The binder, a nanobody, covered a patch of a Pseudomonadota acyl carrier protein where one face of a helix met a neighboring loop region. Hydrophobic side chains lay among charged ones on this surface.

Target sequence: MKAEQSEVVKIIHDANTQIDFDKLSPEIYLRDIGADSLDMMTILLGLQDKYGIEIPDEAVEKLNSVAAICDFINNT

Starting nanobody: QVQLVESGGGLVQPGRSLRLSCAASGYTYKIYYIAWYRQAPGKQRELVASIFGPIFTSYADSVKGRFTISRDNGKNTVYLQMNSLKPEDTAVYYCNVDDNDYWGQGTQVTVSS

Backbone model:
């Protein structure tokens, strides 16, 4: 399954309401527009569930934007 | 009351175009995610295209390059421009907001010689 940006953003939206979605763009850091550590954990759980993947601890800090998340999921 | 109204379907020959509209009303909150699905007889409903806000889009592989989803700024009206239609695009097309359980009646698209 290939990750597409609108579907990833939907997962982020369903996980947290603190992000200012009017400021969201593919490269912006989620933490810069309102995501906190709990939000990021909830987003990662949603991504794992949707795409059937396990996200290793060392990758968590790299999943900071919509584009980064899509790139991670779409790479082996 | 929440309402979803799909329109713009019809019977067309292969290679022609149709533009579907989805009007959502009665919602008391800002709608971010809107998607078009389709269901052919005997098949499961499948996601065709989605849009989050004004800029994040997604398309099924089978329609990439032929279909374009778009949205009026600040409105809950979404369009699906369907070009180069093929018989396999024949289905009832539905719009859905925020992946909820409410579905409208859909609009029939039939592509046949």
């Amino acid at each position: 399954m290939k990750a597409e940006q609108s579907e990833v953003v939907k997962i982020i939206h369903d996980a947290n309401t603190q992000i200012d979605f009017d400021k969201l763009s593919p490269e912006i850091y989620l933490r810069d527009i309102g995501a906190d550590s709990l939000d990021m954990m909830t987003i990662l759980l949603g991504l794992q569930d949707k795409y059937g993947i396990e996200i290793p601890d060392e990758a968590v800090e790299k999943l900071n934007s919509v584009a980064a998340i899509c790139d991670f999921i779409n790479n082996t | 009351q929440v309402q979803l109204v799909e329109s713009g379907g019809g019977l067309v020959q292969p290679g022609r175009s149709l533009r579907l509209s989805c009007a959502a009303s009665g919602y008391t909150y800002k709608i971010y995610y809107i998607a078009w699905y389709r269901q052919a007889p005997g098949k499961q409903r499948e996601l065709v295209a989605s849009i989050f806000g004004p800029i994040f889009t997604s398309y099924a592989d089978s329609v990439k390059g032929r279909f374009t989803i778009s949205r009026d700024n600040g409105k809950n009206t979404v369009y699906l421009q369907m070009n180069s239609l093929k018989p396999e695009d024949t289905a009832v097309y539905y719009c859905n907001v925020d992946d909820n359980d409410y579905w409208g009646q859909g609009t029939q698209v039939t592509v046949s010689s």

Residues were numbered sequentially along each chain, not by an antibody scheme. The target's helix presented S6, V9, K10 and H13, with F21, D22 and the loop residues L24 to P26 alongside. All structures and outcomes here came from prediction rather than measurement, and real binding may differ. Each mutant was compared with the best design up to that point, called the parent sequence.

## Mutant 1: F56→S

Binder F56, in CDR2, lay against target Q5, S6, V9 and the loop from L24 to P26. With serine in its place, predicted binding was greatly reduced, and the complex could not be modelled with confidence. A small polar side chain probably could not cover the surface that the ring had spanned.

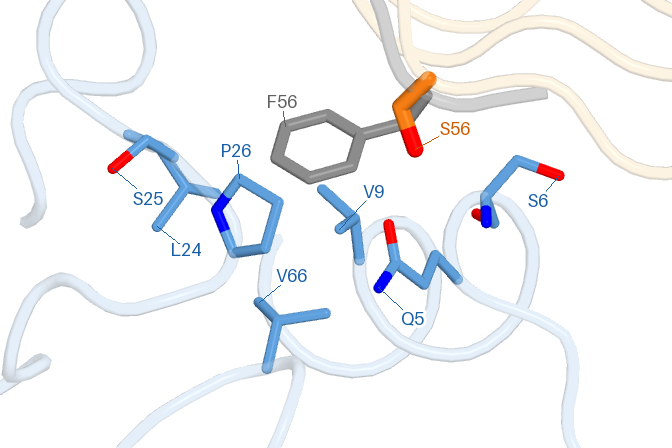
F56→S laid onto the parent's pose near target V9, L24 and P26, with the old side chain gray, the new one orange and target residues blue. Dashes in these pictures mark polar contacts in a single prediction; the discussion ignores those that don't recur across predictions.

## Mutant 2: Y33→N + D98→G

In the binder's CDR1, Y33 hydrogen-bonded to target E7 and rested against E7 and K10, while D98 in CDR3 only grazed K10. The pair was disfavored by the calculation. No reliable pose emerged. Losing the tyrosine's contacts may have mattered, but the mutations were not tested apart.

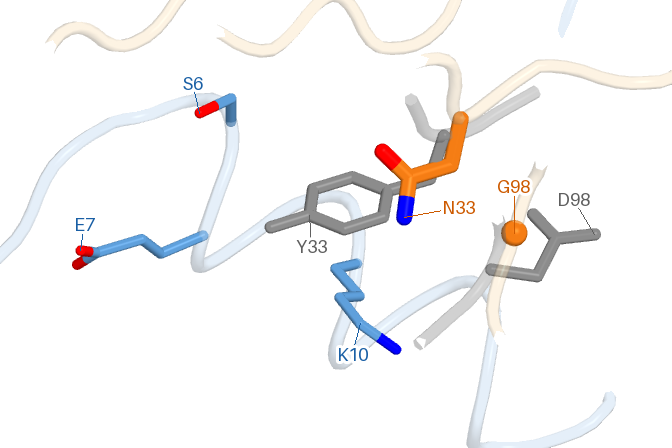
Y33→N + D98→G, with target S6, E7 and K10.

## Mutant 3: Y33→K + D99→A

This mutant replaced the same tyrosine along with binder D99, which formed a salt bridge with target K10. Predicted affinity was much lower, and the binder's placement was uncertain. Adding a positive charge near K10 while removing its acidic partner plausibly made the pairing repulsive.

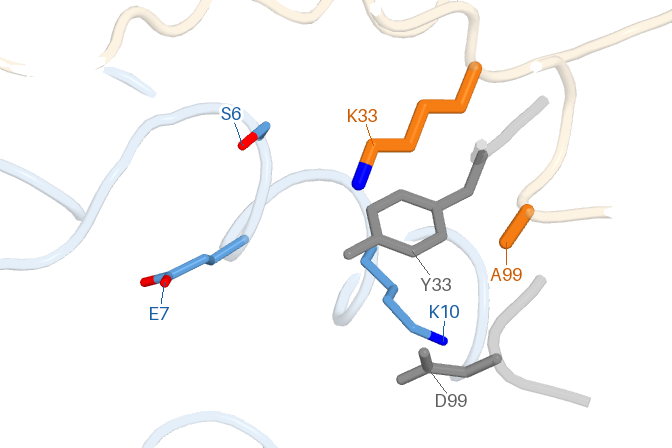
Y33→K + D99→A, with target S6, E7 and K10.

## Mutant 4: F52→I + P54→R

Both positions lay in CDR2, where F52 touched target S6, V9, K10, H13 and F21, and P54 had no consistent partner. The mutant was far superior by the score and became the parent sequence.

The binder shifted on the target. I52 sat against V9, K10 and F21, while R54 met D22 and hydrogen-bonded to its backbone. Binder Y32 gained contact with target D22 and a hydrogen bond to D20, whereas Y33 left E7 and binder S50 lost its hydrogen bond to S6. The smaller, branched isoleucine and the long arginine may together have let the binder settle toward D22, though their shares could not be separated.

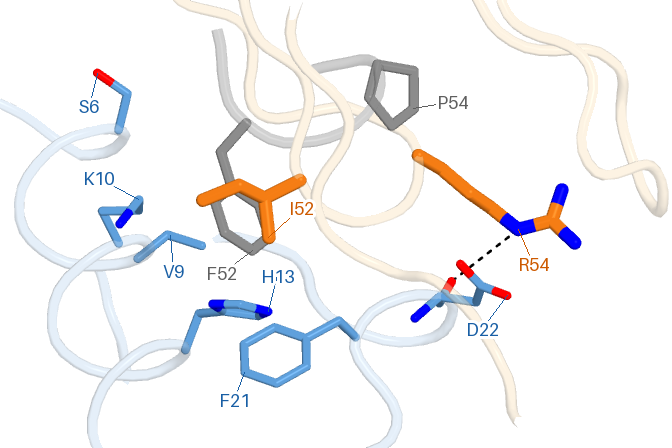
F52→I + P54→R, with target V9, K10, H13, F21 and D22.

## Mutant 5: Y32→D + D98→E

Binder Y32 now lay along target D20, F21 and D22, hydrogen-bonding to D20, and D98 just brushed H13. The predicted effect was positive, and both mutations were carried forward.

E98 rested against H13 and hydrogen-bonded to it, presumably because glutamate reaches farther than aspartate. D32 kept contact with F21 but brought a negative charge close to target D22. The new hydrogen bond may have outweighed that cost, although neither mutation was tried alone.

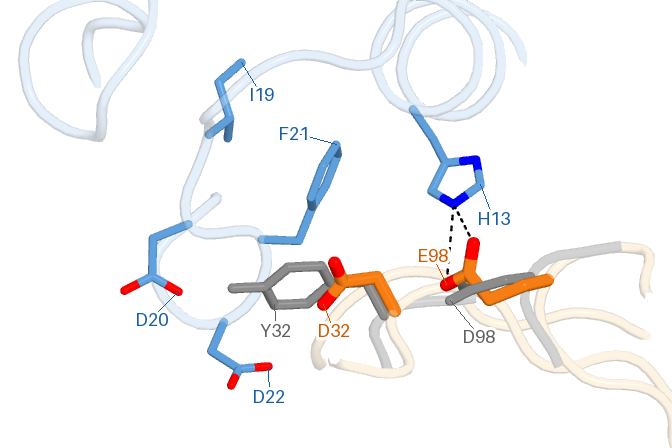
Y32→D + D98→E, with target H13, D20, F21 and D22.

## Mutant 6: G53→M + E98→A

Binder G53, in CDR2, made only glancing contact with target F21 and D22, while E98 held H13. This combination was strongly disfavored by the calculation and gave no dependable pose. Alanine could not keep the hydrogen bond, and methionine may have crowded a space suited to glycine.

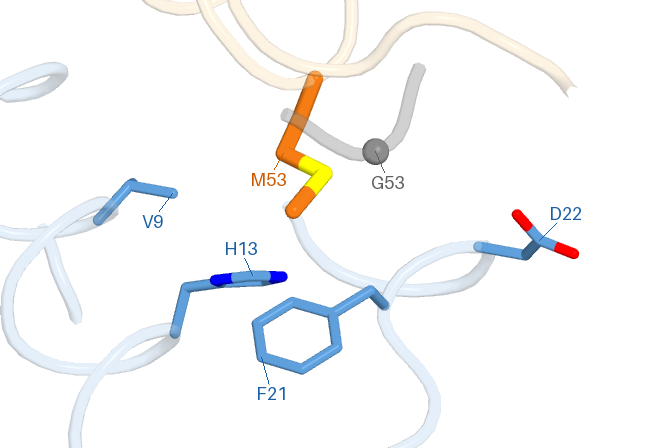
G53→M, with target V9, H13, F21 and D22.

## Mutant 7: R54→Y + I55→D

Binder R54 engaged the backbone of target D22, and its neighbor I55 leaned on S25. The mutant was inferior by the score. Y54 still touched D22 but without the hydrogen bond, D55 found no lasting partner, and binder F56 lost Q5. A looser hold on the target's loop was the likely cause.

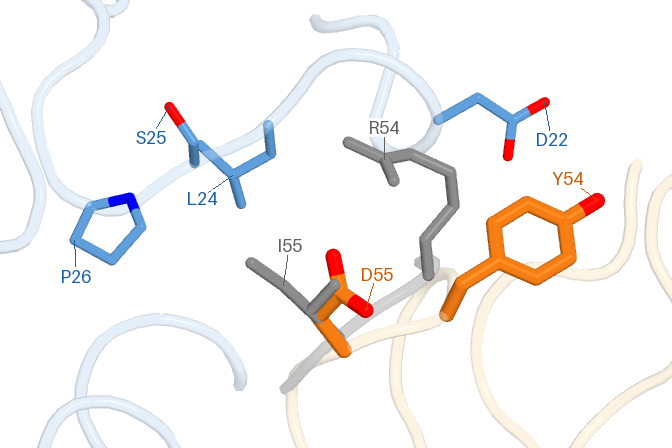
R54→Y + I55→D, with target D22, L24, S25 and P26.

## Mutant 8: D32→K + R54→P

Binder D32 touched target F21 close to the like charge of D22, whose backbone was bonded to R54. Predicted affinity was far lower. K32 lay against H13 and F21, P54 met D22 with no hydrogen bond, and F56 again lost Q5. Relieving the apparent repulsion was not enough, perhaps because the arginine was worth more.

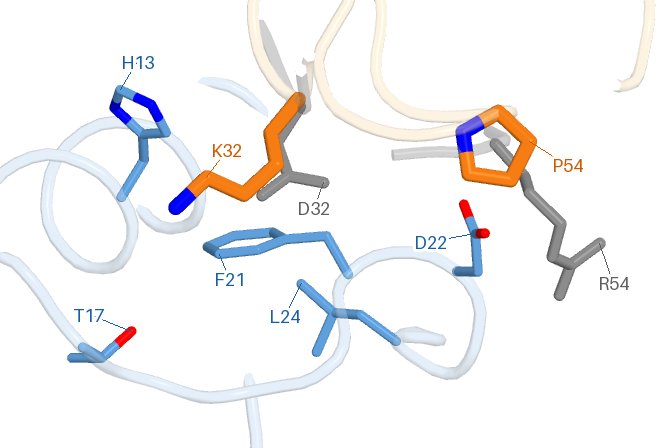
D32→K + R54→P, with target H13, F21 and D22.

## Mutant 9: K30→V + G53→E

K30, in the binder's CDR1, formed a salt bridge with target D22, and G53 skimmed F21 and D22. The predicted effect was strongly negative.

V30 made no stable contact, and E53 pressed against V9 and F21. Nearby contacts rearranged, with binder D32 moving from F21 to H13 and Y33 losing K10. Both the missing salt bridge and a carboxylate placed against hydrophobic residues could have been costly.

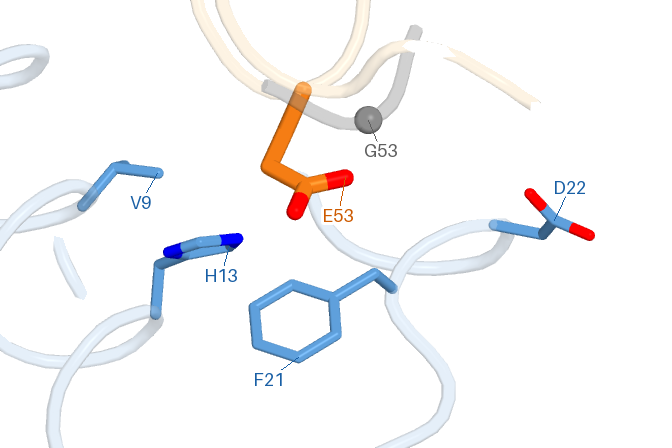
G53→E, with target V9, H13, F21 and D22.

## Mutant 10: Y33→Q + F56→L

In the parent sequence, Y33 lay on target K10 and H13, and F56 covered Q5, V9 and L24 to P26. Predicted binding was sharply reduced, and no trustworthy pose was found. Removing both aromatic rings may have left too little nonpolar contact to hold the binder in place.

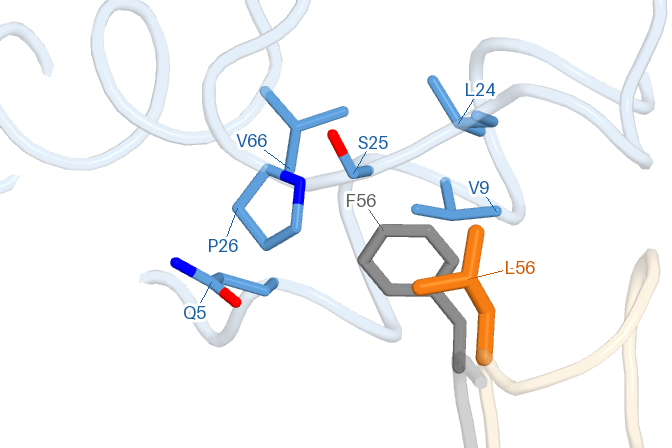
F56→L, with target Q5, V9, L24, S25 and P26.

## Mutant 11: D32→H + I52→F

Binder D32 bordered target F21, and I52 nestled among V9, K10, H13 and F21. The result was far inferior by the score. H32 touched H13 and F21, the restored F52 did not reach K10, and binder Y33 lost H13. This was consistent with isoleucine fitting better than a ring at position 52, though the histidine might equally have been responsible.

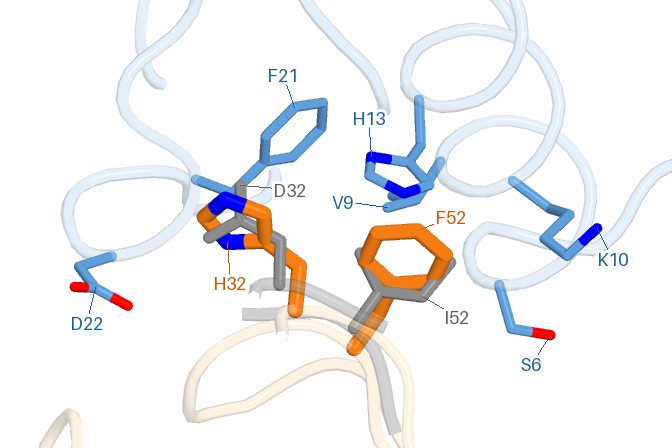
D32→H + I52→F, with target V9, K10, H13 and F21.

## Mutant 12: Y33→I + G53→Y

Binder Y33 rested on target K10 and H13, while G53 lay at the edge of F21 and D22. The calculation strongly disfavored this pair.

I33 kept the tyrosine's partners, and Y53 reached V9, H13, F21 and L24, hydrogen-bonding to H13. However, binder D32 and I52 both lost F21, and E98 came near the like charge of target D14. The bulky Y53 seemed to have gained its contacts by displacing its neighbors.

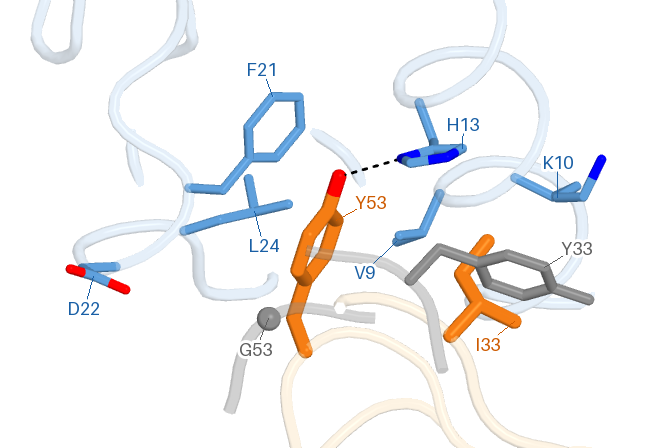
Y33→I + G53→Y, with target V9, K10, H13, F21 and L24.

## Mutant 13: Y33→L

Here only the binder tyrosine lying against target K10 and H13 was replaced. Predicted binding was improved, and this mutant became the parent sequence.

L33 touched the same residues, while F56 lost Q5, so the contacts did not explain the gain. The tyrosine had already lost its hydrogen bond to E7, and a compact nonpolar side chain may have fitted better against the lysine's hydrocarbon stem and the histidine ring.

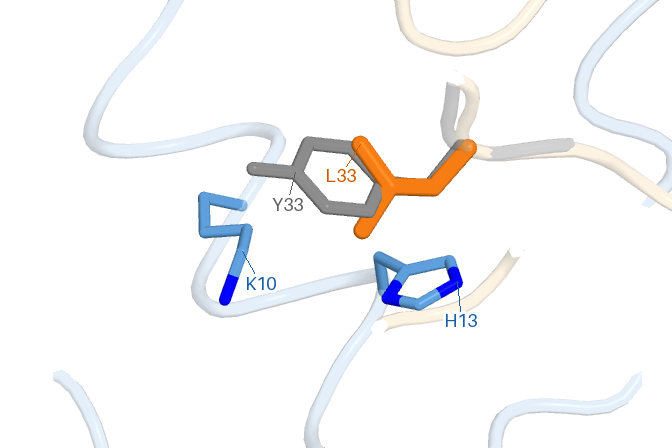
Y33→L, with target K10 and H13.

## Mutant 14: L33→E

The new leucine, seated on target K10 and H13, was exchanged for glutamate. Predicted affinity was lower. E33 kept both contacts and added a salt bridge to K10, but it also approached target D14, and binder E98 no longer lay snugly against H13. Repulsion and the cost of stripping water from a carboxylate probably outweighed the bridge.

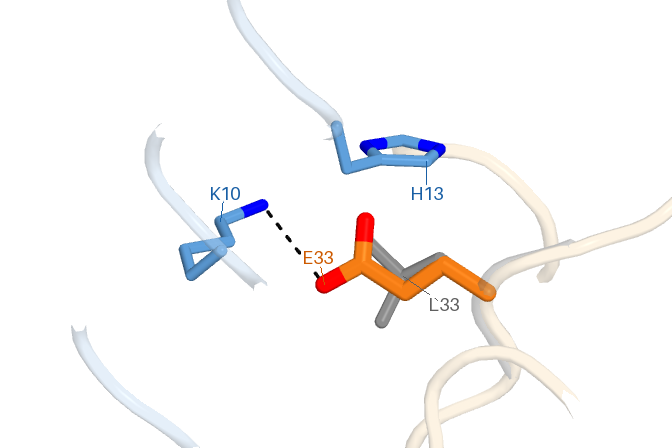
L33→E, with target K10 and H13.

## Mutant 15: L33→M + I55→T

Binder L33 contacted target K10 and H13, and I55 contacted S25. The predicted effect was large and negative. M33 retained the leucine's partners, whereas T55 lost touch with the target. That loss was the visible difference, but a poorer fit of the flexible methionine could not be excluded.

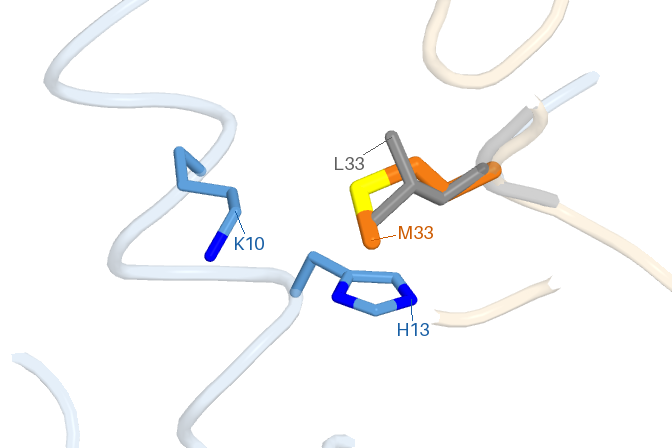
L33→M, with target K10 and H13.

## Mutant 16: K30→Y + F56→L

Binder K30 paired with target D22, and F56 spanned V9 and L24 to P26. The mutant was far inferior by the score, and its pose was unresolved. Giving up both a salt bridge and a broad ring probably weakened the grip on either side of target L24.

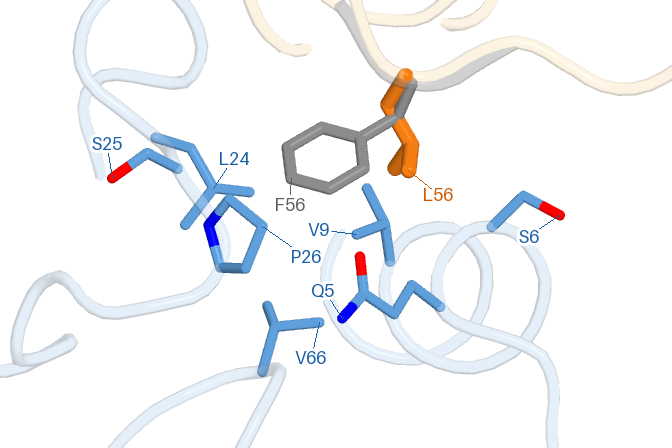
F56→L laid onto the parent's pose, with target V9, L24, S25 and P26.

## Mutant 17: F56→Y

This mutation added a hydroxyl to the binder ring that covered target V9, L24, S25 and P26. It was disfavored by the calculation. Y56 gained Q5 but lost P26, and binder I55 slipped off S25. The hydroxyl may have nudged the ring away from its seat on the loop.

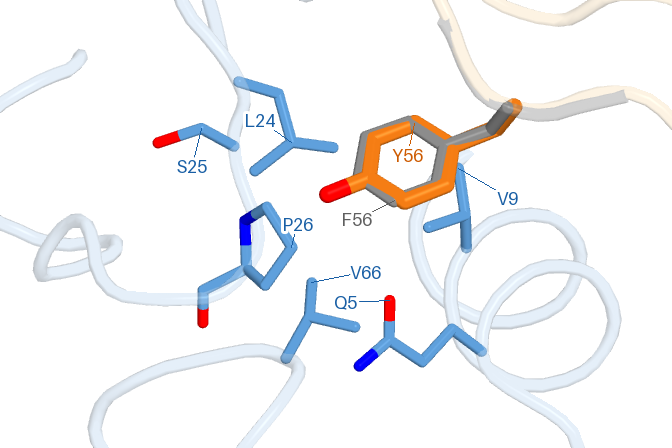
F56→Y, with target Q5, V9, L24, S25 and P26.

## What the target favored

The best design overall was mutant 13, carrying Y32→D + Y33→L + F52→I + P54→R + D98→E. It was far superior to the starting nanobody by the score, and its interface was predicted with confidence.

Final nanobody: QVQLVESGGGLVQPGRSLRLSCAASGYTYKIDLIAWYRQAPGKQRELVASIIGRIFTSYADSVKGRFTISRDNGKNTVYLQMNSLKPEDTAVYYCNVEDNDYWGQGTQVTVSS

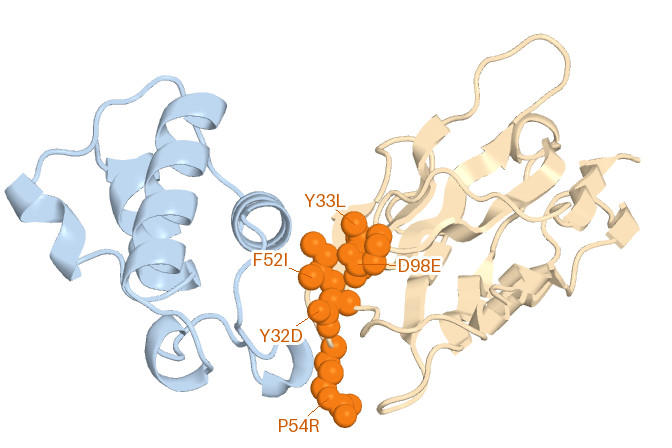
The whole final complex, with the target pale blue, the binder pale orange and side chains that differ from the start as orange spheres.

The predictions favored a nonpolar center, with binder I52 among target V9, K10, H13 and F21, L33 on K10 and H13, I55 on S25, and F56 across V9 and L24 to P26. Single mutations gave the clearest evidence: leucine was preferred to tyrosine or glutamate at position 33, and phenylalanine to serine or tyrosine at 56.

Around that center they favored charged partners, though only paired mutations tested these. Binder K30 bridged to target D22, which R54 also touched, although its backbone hydrogen bond was absent from the final model. E98 hydrogen-bonded to H13 and D99 bridged to K10. Like charges were tolerated between binder D32 and target D22, and between D99 and D14.

The predictions argued against replacing F56, adding another acid near target D14, or removing the salt bridges. Every mutant with a side chain in place of G53 or a polar residue in place of I55 was also disfavored, though always alongside a second mutation. Extra contacts were no guarantee of higher predicted affinity when they disturbed those already made.